The site on this target, an integron protein from Alphaproteobacteria, poses a mixed chemical problem. Its strands carry nonpolar side chains beside exposed backbone and charged residues, so a binder must cover the former while compensating any polar groups it shields from water.

Target sequence: MFALATLAVALAGPAAQAQQARPVQVGGDGTMDACSGIGQVTGLRPGGDGFLSVRAGPDASRAEVDRLGAGTQLHLCDADGAWLGVVYADDESADCGVTSPVPGRSAYAGPCRSGWVHSRFVNIVAG

Starting design, a 65-residue minibinder that meets the site with two helices: NPEIERLSDFIDFLYGMQQYFRRRADQEGDEEAAKIAERYEKRFLKYEAELRQLEAEEAAASANQ

Predicted starting complex, target first:
């Protein structure tokens, strides 16, 4: 029957269906801050669904990993097309480790959250 | 050469950042975006020059072997 063939073919099973996440890259040359700007969530529809989706990669078809309210501040760390790779925290005073230089460029692995947002909903408040 | 590859990857990142923020500055008149774009543009040019120097040094070293 077909179960063995399906499982064997699905050796590309859940892992293949879970598309490669595109981690937000942070860091630079050891002299620039790990992320270069501050944005703020804006332009959300008033009433009921005022949130900005955070995605696992720079594409609206990627998994939603978080939802952000208006006014949320974002470190601007990465970009791909119309999408910004951001680092942020629930507490805006939290130290995400991206406002100072870090050695080299690497996927964000600090204590804060990260992901991709559509830049149409991001106002750049400090460049 | 891993050093050249790492620098080349970093230059691609710098280019992507300057392209995004320059486009936003131009399309929306966004002065904060322009500041970010300028920083990445300057670093992009710096590290492109550094990469070319590193490649020339590697070529010279290989020619002497």
């Amino acid at each position: 029957m077909f179960a063995l063939a399906t499982l064997a073919v699905a050796l590309a099973g859940p892992a293949a269906q879970a598309q490669q996440a595109r981690p937000v890259q942070v860091g630079g040359d050891g002299t620039m801050d790990a992320c270069s700007g501050i944005g703020q969530v804006t332009g959300l529809r008033p009433g009921g669904d005022g949130f900005l989706s955070v995605r696992a990669g720079p594409d609206a078809s990627r998994a939603e990993v978080d939802r952000l309210g208006a006014g949320t501040q974002l470190h601007l760390c990465d970009a791909d097309g119309a999408w910004l790779g951001v680092v942020y925290a629930d507490d805006e005073s939290a130290d995400c480790g991206v406002t100072s230089p870090v050695p080299g460029r690497s996927a964000y692995a600090g204590p804060c959250r990260s992901g991709w947002v559509h830049s149409r909903f991001v106002n750049i408040v400090a460049g | 050469n891993p050093e050249i590859e790492r620098l080349s990857d970093f230059i691609d990142f710098l280019y992507g950042m300057q392209q995004y923020f320059r486009r936003r500055a131009d399309q929306e008149g966004d002065e904060e975006a322009a500041k970010i774009a300028e920083r990445y543009e300057k670093r992009f040019l710096k590290y492109e020059a550094e990469l070319r120097q590193l490649e020339a040094e590697e070529a010279a070293a290989s020619a002497n072997q």

All structures and binding outcomes here are computed predictions, not measurements. Each candidate is made from the incumbent, the best design so far, and compared with it.

## Candidate 1: E32D

The predicted binding outcome for E32D, relative to the starting design, is a large loss. Glu32, on binder helix 2, rests against target Ile124 and hydrogen-bonds to the backbone of target Gly127. Aspartate keeps the charge but is one methylene shorter, so it may fall short of these partners. The variant cannot be placed reliably on the target, which leaves that explanation tentative.

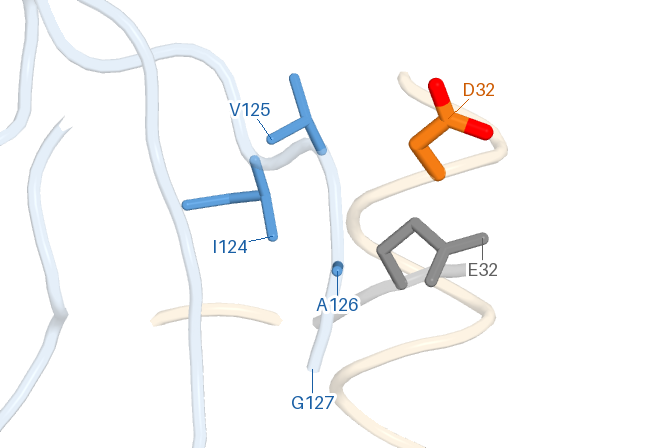
E32D near target Ile124 and Gly127, with the old side chain gray, the new one orange and target residues blue. In every panel, a dashed line is a polar contact in that particular model; the text goes by what most predictions agree on, which may be fewer bonds.

## Candidate 2: R24V

Benchmarked against the incumbent, R24V ranks lower for predicted binding. Arg24, on binder helix 1, hydrogen-bonds to the backbone of target Val122 and contacts target Ile124. Valine retains only the nonpolar contact, and binder Tyr20 also loses its hydrogen bond to target Ser119. The missing polar links are a likely cause.

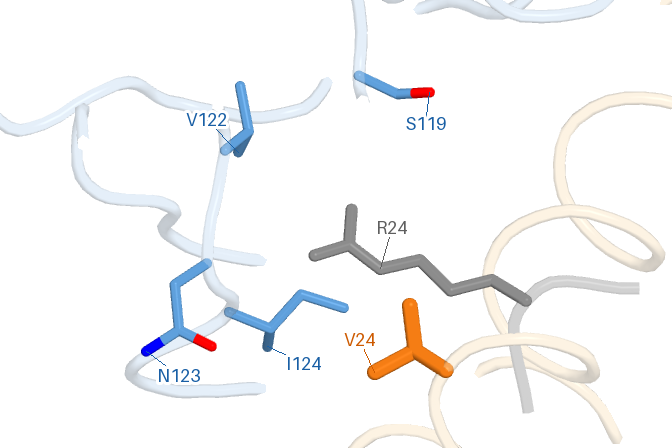
R24V beside target Ser119, Val122 and Ile124.

## Candidate 3: R39K

R39K gives a better predicted binder. From helix 2, both arginine and lysine hydrogen-bond to the target backbone at Ser36 and Gly127. Binder Ile36 gains contact with target Gly37, but so small a difference does not clearly explain the result. R39K is carried forward.

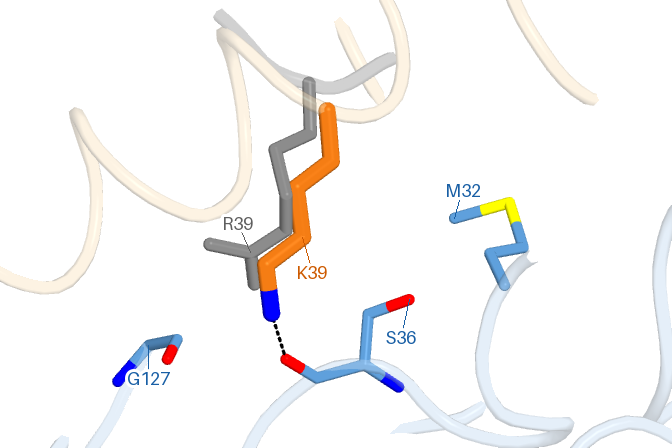
R39K with target Met32, Ser36 and Gly127.

## Candidate 4: R24H

For R24H, the modelled outcome against the incumbent is a wash. Histidine stays against target Ile124 and hydrogen-bonds to target Asn123, while binder Tyr20 switches its hydrogen bond from target Ser119 to the Val122 backbone. This rearranged network may compensate for the arginine in a way that valine cannot. Arg24 is retained.

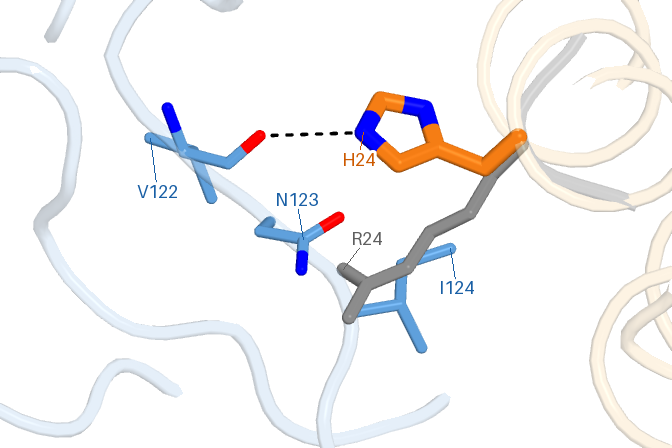
R24H near target Val122, Asn123 and Ile124, with the old binder overlaid on the new pose.

## Candidate 5: I36L

Compared with the incumbent, I36L ranks lower for computed binding. Either isomer on helix 2 touches target Ser36, Gly37 and Gly127. With leucine, however, binder Lys39 and Tyr40 lose their hydrogen bonds to target Ser36, and binder Met17 leaves target Cys77. Moving the side-chain branch appears to disturb the surrounding fit.

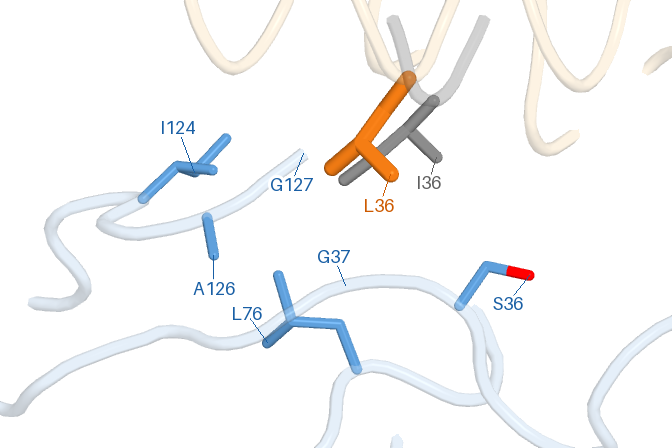
I36L among target Ser36, Gly37 and Gly127.

## Candidate 6: Y20F

Y20F is predicted to bind better. Removing the hydroxyl from this helix 1 ring removes its hydrogen bond to target Ser119, yet the ring still lies against target Ala79, Leu84 and Ser119 and now reaches Ala82. In this largely nonpolar patch, the hydrogen bond may not repay the cost of stripping water from the hydroxyl. Y20F joins R39K in the incumbent.

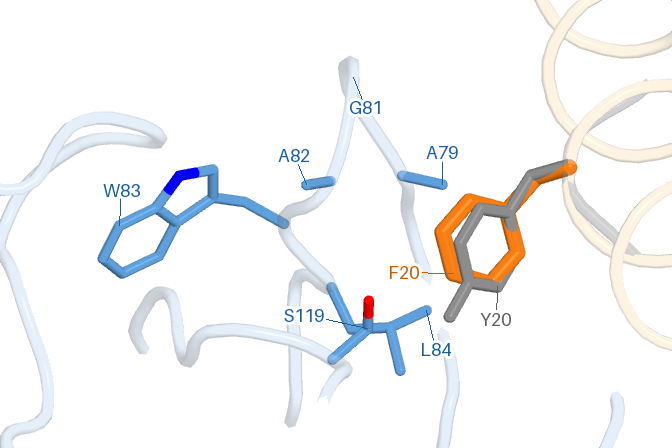
Y20F against target Ala79, Ala82, Leu84 and Ser119.

## Candidate 7: R43T

The computed outcome for R43T, set against the incumbent, is a loss. Arg43 on helix 2 forms a salt bridge with target Asp29, hydrogen-bonds to target Thr31 and lies along target Met32. Threonine keeps only the methionine contact, probably because a short, neutral side chain cannot engage the polar groups of this loop.

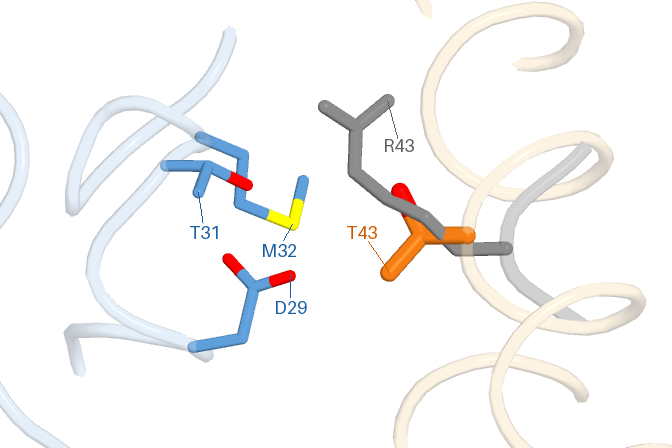
R43T facing target Asp29, Thr31 and Met32.

## Candidate 8: F13Q

The F13Q variant ranks about level with the incumbent for predicted binding. Phe13 on helix 1 leans on target Arg105, and glutamine preserves that contact while adding a hydrogen bond to it. An aromatic ring thus seems dispensable, although the new bond brings no clear benefit. Phe13 stays.

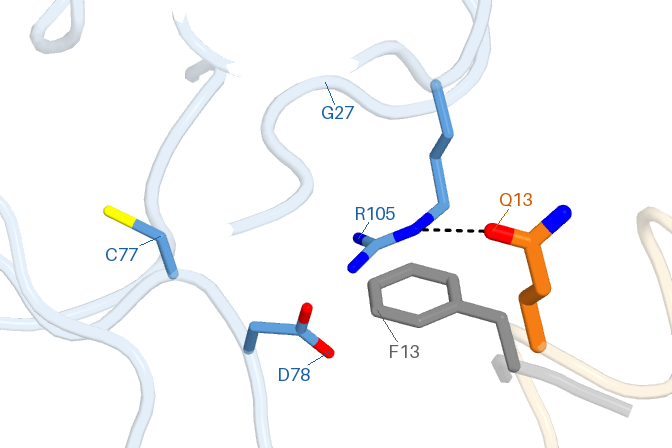
F13Q beside target Asp78 and Arg105.

## Candidate 9: F21M

F21M yields a worse predicted binder. Phe21 on helix 1 spans target Leu76 and Ile124, whereas methionine holds only Ile124. Hydrophobicity alone appears insufficient, and a broad, rigid ring may bridge these strand residues better than a flexible chain.

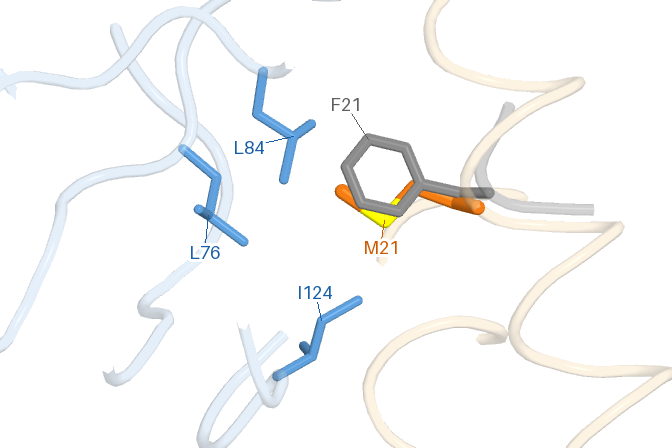
F21M with target Leu76, Leu84 and Ile124.

## Candidate 10: R24T

With the incumbent as the point of comparison, R24T is a predicted loss. Binder Arg24 here hydrogen-bonds to the target backbone at Ser119 and Val122. Threonine retains only the contact with target Ile124, and the pose shifts, with binder Phe20 moving from target Ala79 and Ala82 to Val122 and Ile124. Though polar, threonine is probably too short to bond as arginine and histidine do.

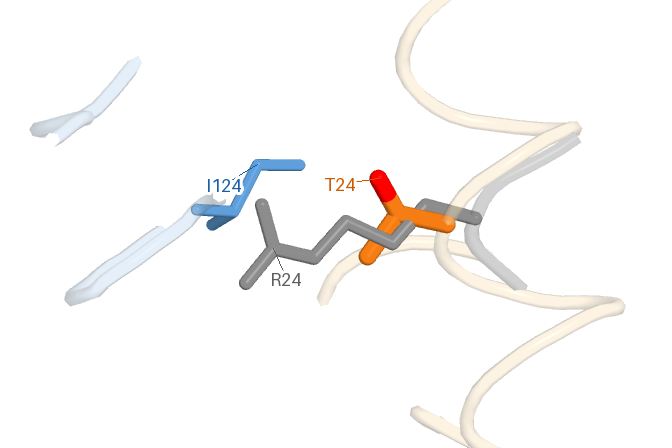
R24T near target Ile124, with the old binder overlaid on the new pose.

## Candidate 11: F20D

Benchmarked against the incumbent, F20D ranks far lower for predicted binding. Binder Phe20 covers target Ala79, Ala82, Leu84 and Ser119, while the aspartate variant has no dependable modelled placement. A small carboxylate would plausibly leave this patch uncovered and be costly to bury there.

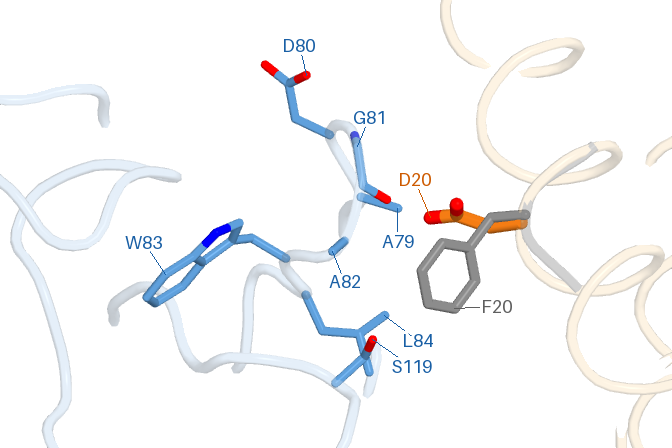
F20D near target Ala79, Ala82, Leu84 and Ser119, with the variant overlaid on the earlier design's pose.

## Candidate 12: G16R

G16R makes a better binder in the prediction. Gly16 on helix 1 has no persistent contact with the target. Arginine forms a salt bridge with target Asp78, hydrogen-bonds to the backbone of target Ala79 and touches target Asp80. Engaging this acidic stretch apparently outweighs any repulsion from nearby target Arg22. G16R enters the incumbent.

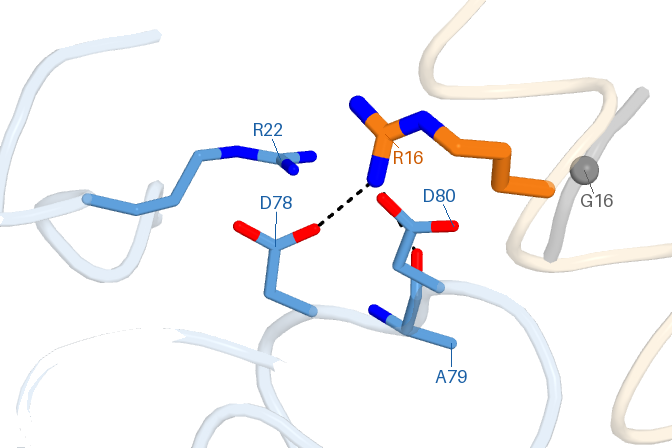
G16R with target Arg22, Asp78, Ala79 and Asp80.

## Candidate 13: R16F

The expected binding outcome for R16F, against the new incumbent, is a loss. Phenylalanine touches target Ala79 and Asp80 but gives up the salt bridge to Asp78 and the backbone hydrogen bond. Bulk alone seems a poor match for this acidic surface.

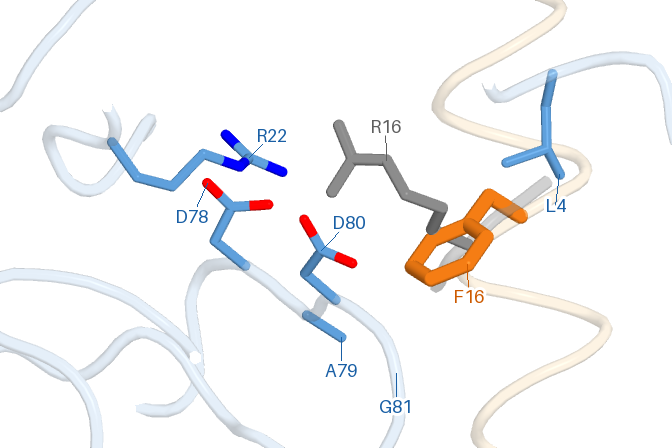
R16F beside target Asp78, Ala79 and Asp80.

## Candidate 14: R16K

Set beside the incumbent, R16K ranks about equally for modelled binding. Lysine forms its salt bridge with target Asp80 instead of Asp78, remains near target Arg22 and lacks the backbone hydrogen bond. Positive charge therefore appears to matter more than the exact partner. Arg16 is kept.

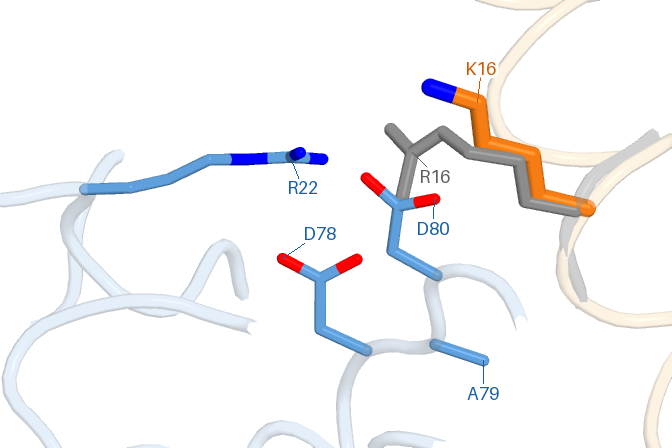
R16K among target Arg22, Asp78 and Asp80.

## Candidate 15: A33G

A33G brings essentially no change in predicted binding. Alanine and glycine at this helix 2 position both only graze target Ile124, which may explain why the methyl group matters little. Binder Asp30 and Glu32 gain contact with that isoleucine without evident benefit, and Ala33 remains.

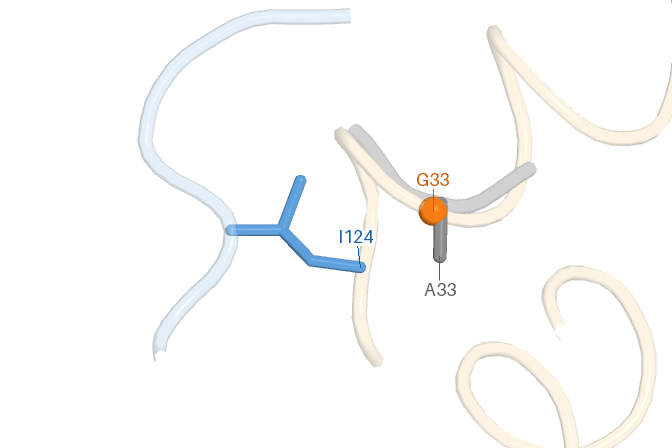
A33G near target Ile124.

## Candidate 16: D30V

The computed outcome for D30V, relative to the incumbent, is a wash. Whether charged or nonpolar, this binder loop residue just brushes target Ile124, suggesting a peripheral role. Binder Glu32 loses its hydrogen bond to target Gly127 at no apparent cost, so that bond alone is unlikely to explain the E32D result. Asp30 is retained.

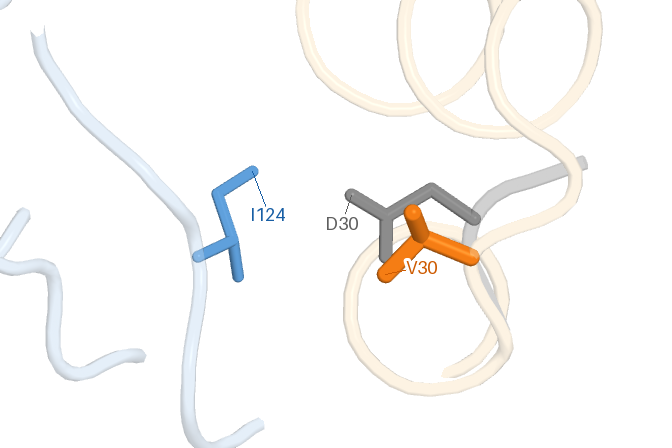
D30V near target Ile124.

## Candidate 17: F13W

Against the incumbent, F13W ranks about the same for predicted binding. Binder Phe13 contacts target Asp78 and Arg105. Tryptophan keeps the arginine contact, reaches target Gly28 and hydrogen-bonds to Asp78. As with glutamine, the position seems tolerant of different chemistry, and the substitution is not adopted.

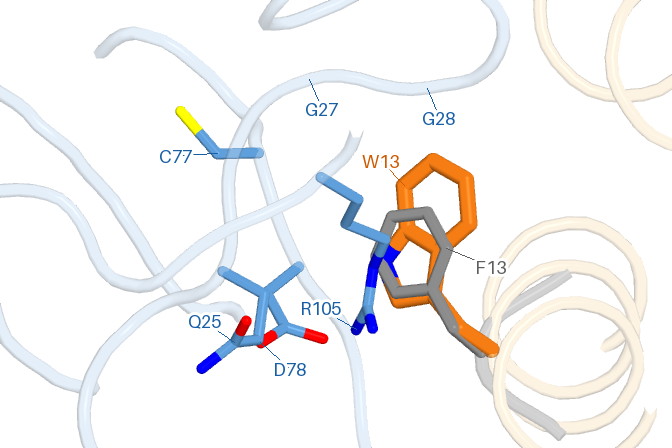
F13W with target Gly28, Asp78 and Arg105.

## The resulting design

The best design is G16R+Y20F+R39K. It ranks far above the starting design for predicted binding, and its interface is modelled with confidence.

Final sequence: NPEIERLSDFIDFLYRMQQFFRRRADQEGDEEAAKIAEKYEKRFLKYEAELRQLEAEEAAASANQ

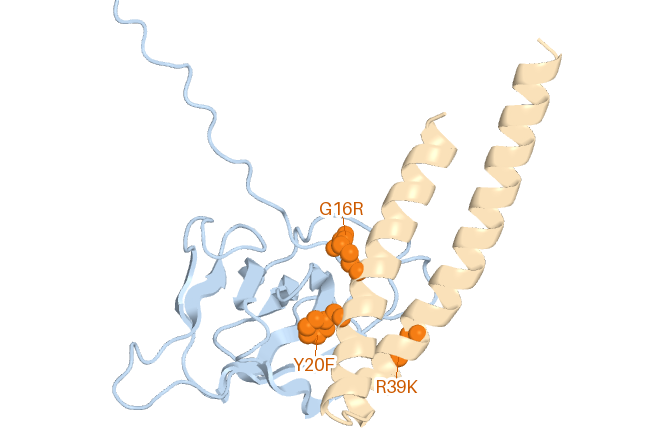
The final complex, with the target pale blue, the binder pale orange and the side chains of G16R+Y20F+R39K as orange spheres.

## What the target asks of a binder

The predictions favor a nonpolar center flanked by long, positively charged side chains. On binder helix 1, Phe20 covers the patch around target Ala79 and Leu84, and Phe21 bridges target Leu76 and Ile124. Binder position 16 does best with arginine or lysine, facing target Asp78 and Asp80. Position 24 calls for a hydrogen-bonding side chain with enough reach, such as arginine or histidine.

On binder helix 2, the models favor Arg43 opposite target Asp29. They also prefer glutamate to aspartate at 32, isoleucine to leucine at 36 and lysine to arginine at 39, although Lys39 contacts only target Met32 in the final complex. Binder positions 13, 30 and 33 tolerate the substitutions tried without improving.

The predictions argue most strongly against aspartate at binder positions 20 and 32. They also disfavor short side chains at 24 and 43, methionine at 21, and exchanging the positive charge at 16 for a nonpolar ring.